# A nanobody against the glycine cleavage system H protein

The starting design is a nanobody of 114 residues that sits against the strands and adjoining loops of its target, the lipoyl-binding domain of the glycine cleavage system H protein from Synechococcus sp. Every structure and binding outcome here comes from computation, and none from experiment.

Target sequence: IAVIGISAYAIDQLGDIVFLELPEVGSTIAIGASFGTVESVKAVEEVYAPVTGEIIERNEAALEAPEILNSDPYEQGWLLKVQ

Starting design: QVQLVESGGGLVQAEGSLRLSCLVSGDVIDSNSQGWYRQAPGKQREFVARIKKDGTIDYADSVRGRFTISKDNSKKTLYLQMGSLQPEDTAVYYCRLFGSSVYWGQGTQVTVSS

Structure prediction before any mutation:
Amino acid sequence: IAVIGISAYAIDQLGDIVFLELPEVGSTIAIGASFGTVESVKAVEEVYAPVTGEIIERNEAALEAPEILNSDPYEQGWLLKVQ
Amino acid sequence: QVQLVESGGGLVQAEGSLRLSCLVSGDVIDSNSQGWYRQAPGKQREFVARIKKDGTIDYADSVRGRFTISKDNSKKTLYLQMGSLQPEDTAVYYCRLFGSSVYWGQGTQVTVSS
């Protein structure tokens, strides 16, 4: 099981995060492809898959309230778990 | 094989209007959202407007009240009606579709002269 996230440094560079899009659980992501988007008040950044795998879990708390990525980046900086 | 093709950009004077179109070709079954983004020279790409799967529409604060996003599913086309254009709206405008993958168009240039 691989845990895919966004670093605290990247979160700091983006600023206040306002929107997060991730694929549904059960979808497959492919290494090197963009699987989603992290949007801040000033920038839109795509997130890229470091591995190929099936999504078994998403950070649903971050999808509901993206600002937790800013406030708790070390605990809430993960996005997907894949197998 | 999903393709997004933007059109409708061009040169327009301040306070003018443009309507951008984004034709979606291919079968898009898993669309969670469709939207418009823009990138001005020397700046990062920014969100403009989106329609989510449940029909909810979001706008960037800088365009709220001036731009209207819409779609026509029968024509497979996403629109952005841009009114009260200002020089700060000058950018390449990109159509984006999110589903199981992220798809971007090639962009269309909008230039607003003072």
């Amino acid at each position: 099981i691989a845990v895919i996230g966004i670093s605290a440094y990247a979160i700091d560079q983006l600023g206040d995060i306002v929107f997060l899009e991730l694929p549904e659980v059960g979808s497959t992501i492919a290494i090197g492809a963009s699987f989603g988007t992290v949007e801040s008040v000033k920038a839109v950044e795509e997130v890229y898959a470091p591995v190929t795998g099936e999504i078994i879990e998403r950070n649903e708390a971050a999808l509901e309230a993206p600002e937790i990525l800013n406030s708790d980046p070390y605990e809430q900086g993960w996005l997907l778990k894949v197998q | 094989q999903v393709q997004l093709v933007e059109s409708g950009g061009g040169l327009v004077q301040a306070e003018g209007s443009l309507r951008l179109s984004c034709l979606v070709s291919g079968d898009v079954i898993d669309s969670n959202s469709q939207g418009w983004y823009r990138q001005a020279p020397g700046k990062q790409r920014e969100f403009v407007a989106r329609i989510k799967k449940d029909g909810t529409i979001d706008y960037a604060d800088s365009v709220r009240g001036r731009f209207t996003i819409s779609k026509d599913n029968s024509k497979k086309t996403l629109y952005l009606q841009m009114g009260s254009l200002q020089p700060e709206d000058t950018a390449v405008y990109y159509c984006r579709l999110f589903g199981s993958s992220v798809y971007w168009g090639q962009g269309t240039q909008v230039t607003v002269s003072s």

Numbering is sequential along each chain, without an antibody numbering scheme.

The binder meets an acidic surface. S33 in CDR1 hydrogen-bonds to target E21, while R50 in CDR2 forms a salt bridge with target E39 and lies against target F19. In CDR3, R96 pairs with target E21, F98 covers the target's E21 to P23 stretch, and V102 rests on target S34 and G36. Framework residues Y37, Q44, R45 and W104 engage target E39, A43, V44 and E46.

Each mutant is made from, and compared with, the best design so far, called the working design. All edits are in the binder.

## R to K at position 96, F to L at position 98

In the prediction, these CDR3 edits seem to enhance affinity. K96 keeps the arginine's salt bridge to target E21 and hydrogen bond to target T37, and now also pairs with target E39 and nestles against T37. L98 retains target E21 and L22 but gives up P23 and G36. The added charge pairing may outweigh the lost surface, though neither edit is tested alone. Both enter the working design.

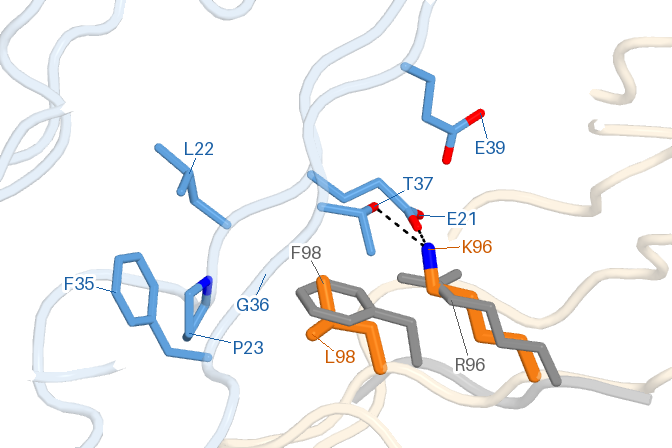
R to K at position 96 and F to L at position 98 are shown near target E21, T37 and E39, with old side chains gray, new ones orange and target residues blue. Here and below, any dashes link polar atoms that lie close in one sampled model; the discussion ignores those that don't recur across predictions.

## R to K at position 50, V to L at position 102

Carrying K50 and L102, the binder is predicted to interact far more weakly than the working design, and has no reliable placement. R50 contacts target F19 and E39, while V102 sits against target S34 and G36, with a backbone hydrogen bond to S34. Lysine may lack the reach, or leucine may crowd the strand. Neither is kept.

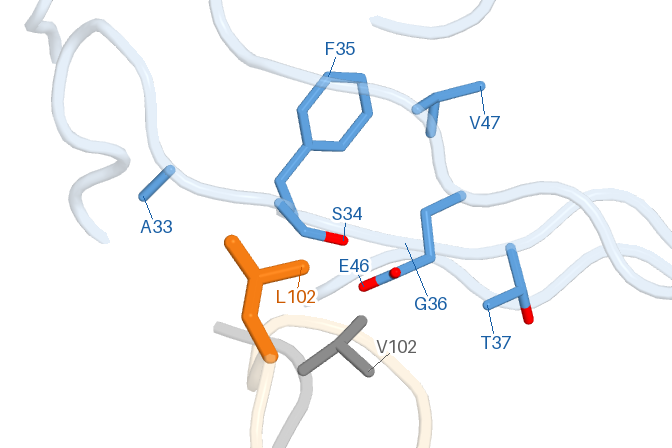
V to L at position 102 is overlaid on the earlier pose, beside target S34 and G36.

## S to D at position 33

With D33 in place, predicted binding falls. The serine's hydrogen bond to target E21 gives way to a contact between like charges. Repulsion between the carboxylates is the likely cost, and S33 stays.

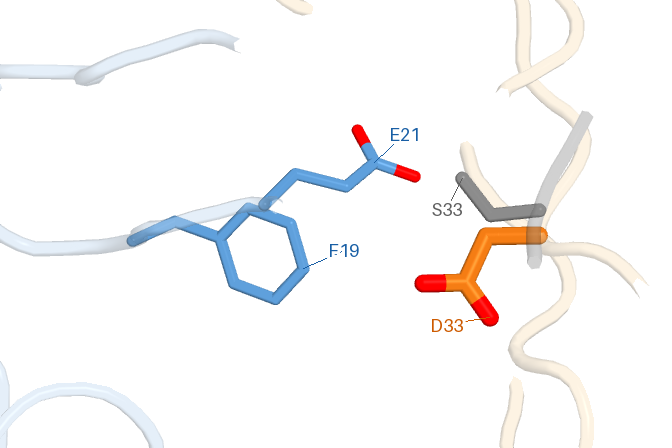
S to D at position 33 is shown with target F19 and E21.

## R to G at position 50, D to E at position 58

These CDR2 edits are expected to lower affinity sharply, and leave the binder's position uncertain. Glycine has no side chain to reach target F19 or E39, whereas D58 only grazes F19. Losing the arginine is the more plausible cause, but both edits are dropped.

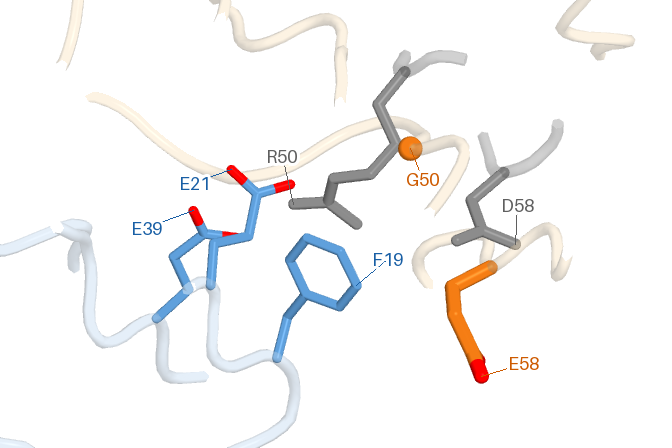
R to G at position 50 and D to E at position 58 are shown with target F19, E21 and E39.

## R to G at position 50, L to P at position 98, S to T at position 100

As modelled, this trio seems to diminish affinity greatly, and no dependable complex emerges. Besides removing the arginine, it replaces the leucine lying on target E21 and L22 with proline, which may distort CDR3. S100 only skims the target around P23 and S34. The working design stands.

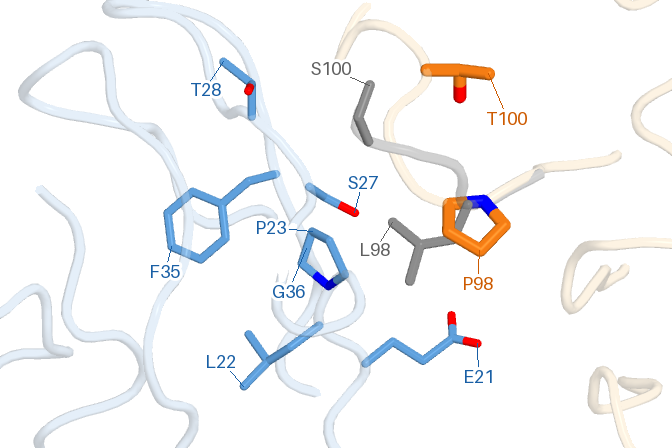
L to P at position 98 and S to T at position 100 are overlaid on the earlier pose, near target E21, L22 and P23.

## G to P at position 99, S to D at position 100

Carrying P99 and D100, the binder forms a much weaker predicted interaction, with no settled orientation. The original CDR3 residues only brush target P23 and its surroundings, so lost contacts explain little. Proline may restrict the turn, and aspartate brings negative charge toward an acidic surface. Both are discarded.

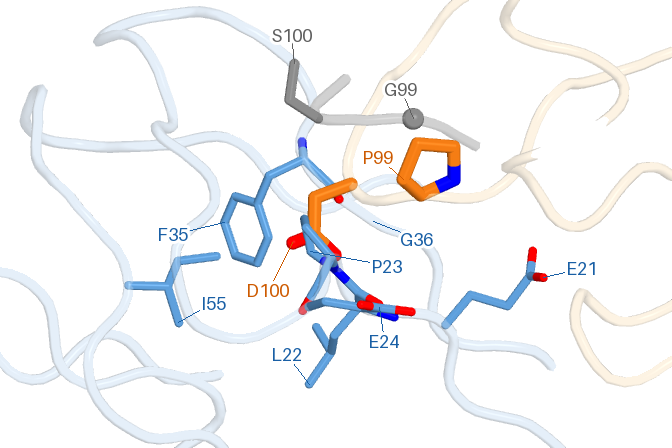
G to P at position 99 and S to D at position 100 are overlaid on the earlier pose, near target E21, P23 and E24.

## V to Q at position 102

With Q102 in place, computed binding falls steeply and the binder cannot be placed with confidence. This lone edit shows that the position is sensitive. Compact, β-branched valine probably suits both the backbone pairing with target S34 and the close approach to target G36 better than a long polar side chain does. V102 remains.

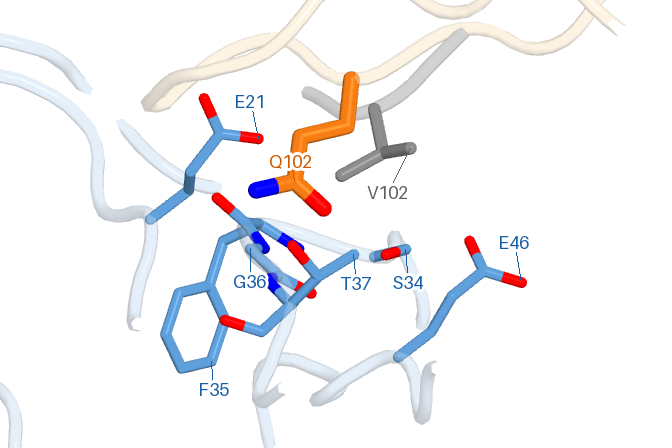
V to Q at position 102 is overlaid on the earlier pose, beside target S34, F35 and G36.

## S to Y at position 33, R to N at position 50, K to L at position 96

These edits are expected to lower affinity severely, and yield no trustworthy arrangement. They remove the positive charges that pair with target E21 and E39, and put a bulky ring where serine bonds to E21. The acids would plausibly be left poorly compensated. None is carried forward.

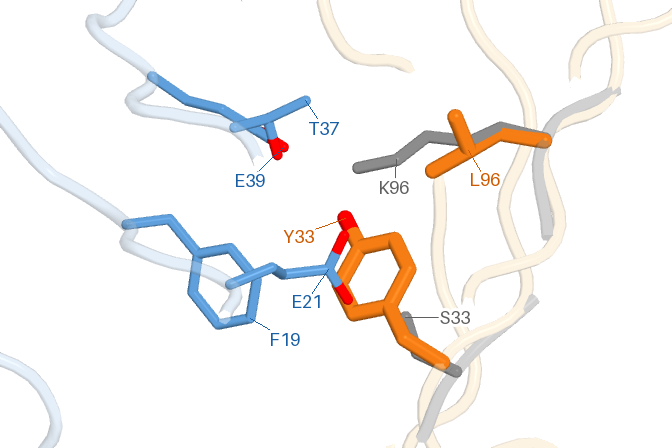
S to Y at position 33 and K to L at position 96 are overlaid on the earlier pose, with target E21, T37 and E39.

## S to N at position 31, K to R at position 96

By computation, N31 and R96 seem to diminish affinity substantially, leaving the binding mode unresolved. S31 has no lasting target contact, while K96 engages target E21, T37 and E39. Yet arginine is accommodated here in the starting design, alongside F98, so the contacts do not explain so large a loss. The mutant is set aside.

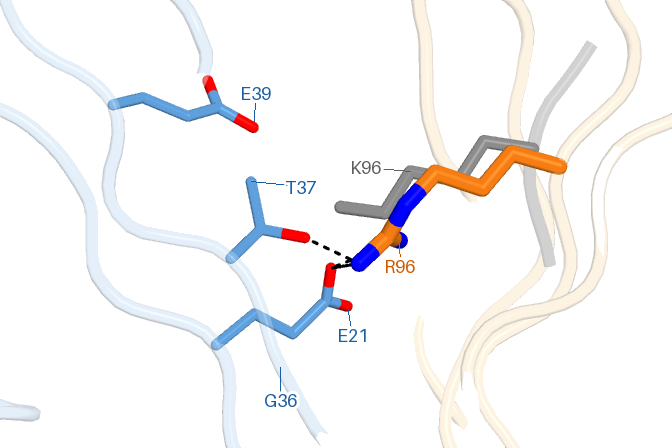
K to R at position 96 is shown with target E21, T37 and E39.

## K to R at position 52, D to K at position 58

Carrying R52 and K58, the binder is predicted to hold the target far more weakly, without a well-defined position. K52 leans on target F19, which D58 hardly reaches. The charge reversal at 58 could disturb the already basic CDR2, but this mutant cannot separate the edits. The pair is not adopted.

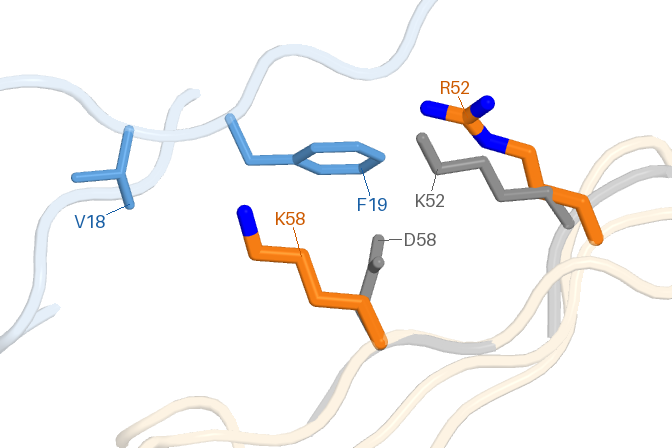
K to R at position 52 and D to K at position 58 are overlaid on the earlier pose, with target V18 and F19.

## R to L at position 50, V to K at position 102

With L50 and K102 in place, predicted binding drops heavily and no credible placement is found. Leucine might still touch target F19 but cannot pair with target E39, and lysine is long and charged for the site at target G36. Either could be responsible, and neither is retained.

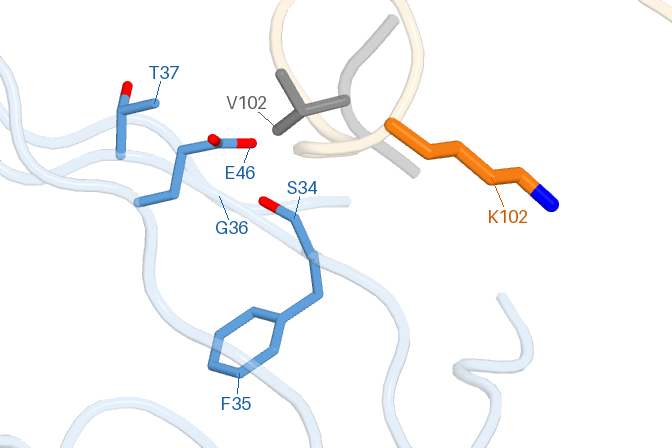
V to K at position 102 is overlaid on the earlier pose, near target S34, G36 and E46.

## D to W at position 30, N to S at position 32, L to T at position 98

These edits are expected to lower affinity. W30 removes a negative charge near target E24, but neither it nor S32 makes steady contact, whereas N32 brushes target L22, P23 and E24. T98 gains a hydrogen bond to target E21 and loses touch with L22. The lost nonpolar contact may outweigh that bond. The working design is unchanged.

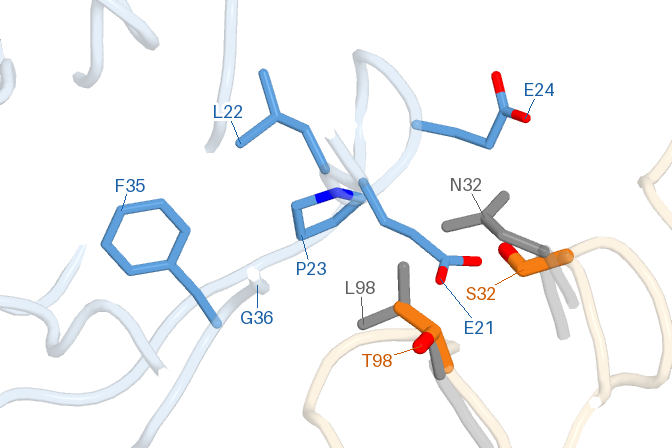
N to S at position 32 and L to T at position 98 are shown along target E21 to E24.

## N to Y at position 32, R to N at position 50, V to K at position 102

In the model, this combination seems to diminish affinity markedly, with no convincing complex. N50 cannot form the salt bridge to target E39, and K102 replaces the snug valine at target S34 and G36. These changes obscure any effect of Y32 near target P23. All are dropped.

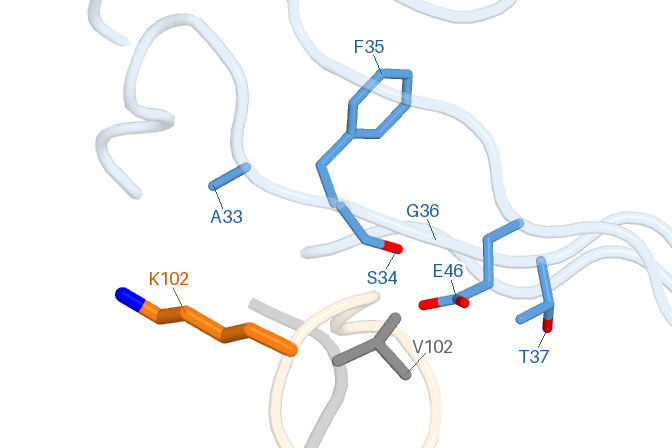
V to K at position 102 is overlaid on the earlier pose, beside target S34, G36 and T37.

## R to S at position 50, L to F at position 98, S to G at position 100

Carrying S50, F98 and G100, the binder forms a far weaker computed interaction, and its placement is doubtful. F98 fits in the starting design, and S100 makes only glancing contact. Suspicion therefore falls on losing R50's hold on target F19 and E39, although glycine could also loosen CDR3. Nothing is kept.

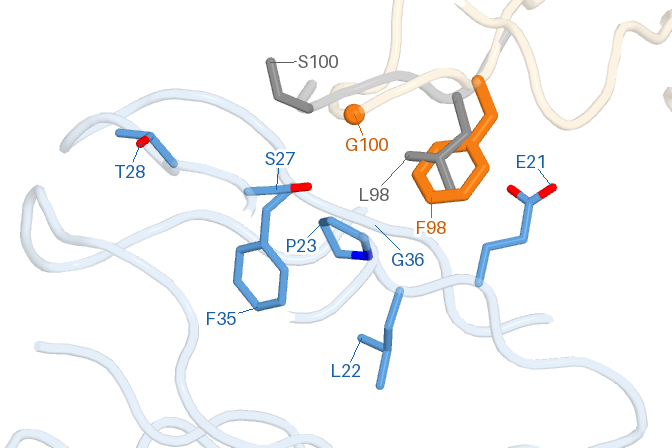
L to F at position 98 and S to G at position 100 are shown near target E21, L22 and P23.

## K to R at position 52

With R52 in place, predicted binding rises. Like lysine, it rests against target F19, and nearby R50 gains a salt bridge to target E21. The flat guanidinium group may suit the aromatic ring and help position its neighbour. The result also implicates K58, alone or in combination, in the earlier loss. R52 joins the working design.

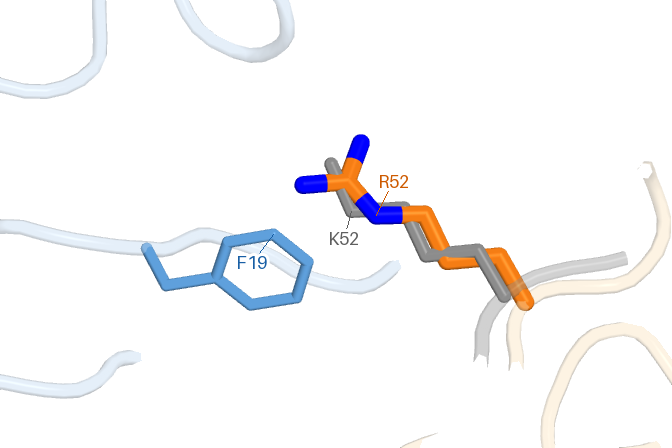
K to R at position 52 is shown with target F19.

## R to M at position 52, L to N at position 98

M52 and N98 are expected to lower affinity considerably. Methionine still touches target F19, but R50 loses its salt bridge to target E21. N98 keeps contact with E21 while, like threonine before it, losing target L22. Both losses probably matter, and R52 and L98 stay.

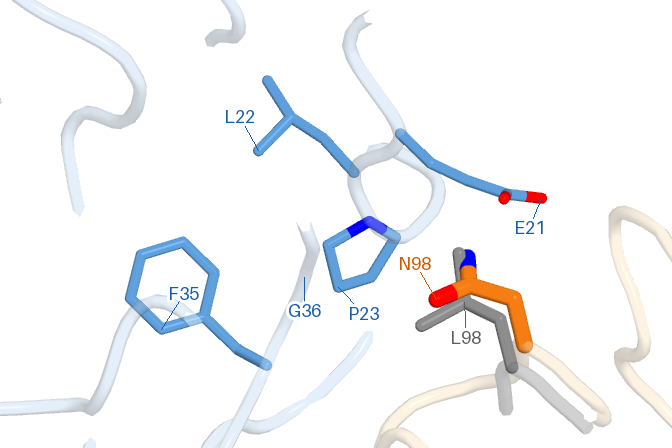
L to N at position 98 is shown with target E21, L22 and P23.

## D to N at position 30, S to V at position 31, N to V at position 32

These CDR1 edits seem to enhance predicted affinity greatly. V32 settles against target P23, which asparagine only brushes. N30 lightly touches target E24 and S27, where D30 has no steady contact in the working design, and position 31 still has none. A nonpolar fit to the proline and less negative charge near E24 are plausible reasons, though their shares are unknown. All three are carried forward.

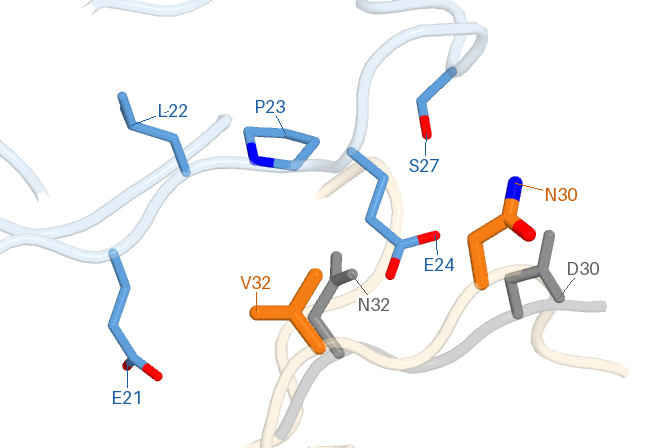
D to N at position 30 and N to V at position 32 are shown near target P23, E24 and S27.

## N to R at position 30, V to N at position 32

Carrying R30 and N32, the binder is predicted to interact much more weakly than the working design. Arginine skims target E24 through S27 without forming a salt bridge, and N32 returns to a loose touch around target P23. This supports a role for V32, although R30 may contribute to the loss. Neither edit is kept.

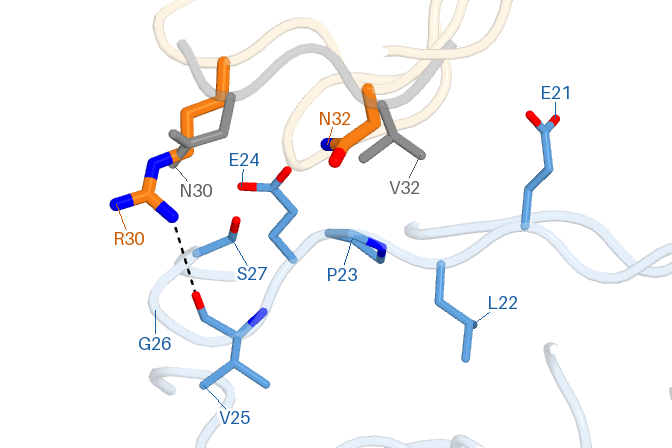
N to R at position 30 and V to N at position 32 are shown along target P23 to S27.

## The resulting design

The best design overall combines N30, V31, V32, R52, K96 and L98. It is predicted to bind far better than the start, with a confidently modelled interface.

Final design: QVQLVESGGGLVQAEGSLRLSCLVSGDVINVVSQGWYRQAPGKQREFVARIRKDGTIDYADSVRGRFTISKDNSKKTLYLQMGSLQPEDTAVYYCKLLGSSVYWGQGTQVTVSS

In this complex, binder K96 pairs with target E21 but no longer with E39, while binder R50 bridges both. The unedited binder K53 forms a salt bridge with target E24.

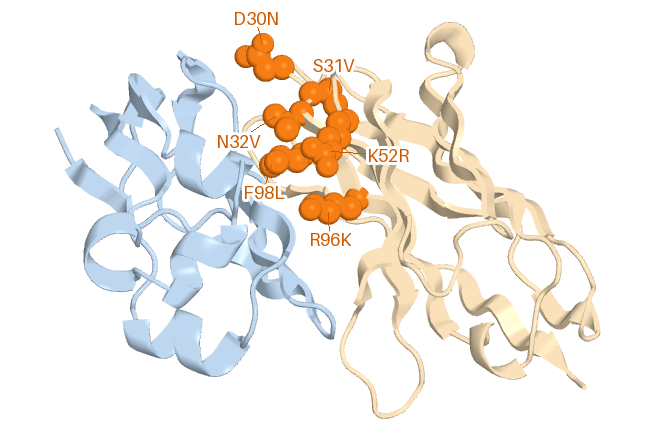
The whole final complex is shown with the target pale blue, the binder pale orange and side chains that differ from the start as orange spheres.

## What this target wants from a binder

The predictions favor positive charge facing target E21, E24 and E39, supplied by binder R50, K53 and K96, with a small hydrogen-bonding serine at 33. Arginine at 52 is preferred to lysine against target F19. Every mutant replacing R50 fares far worse in the models, although each carries other edits too.

Beside these charges, the predictions favor modest nonpolar side chains: valine at 32 on target P23, leucine at 98 on target L22, and valine at 102 against target S34 and G36. Binder Y37, Q44, R45 and W104 hold the framework side of the modelled interface throughout the improvement from start to finish, but are never varied.

The clearest things to avoid are an acid at 33 and a longer, polar side chain at 102. Combined edits also caution against polar residues at 98, proline at 98 or 99, and lysine at 58. Positive charge appears useful where it meets a specific target acid, and adding it elsewhere brings no dependable predicted gain.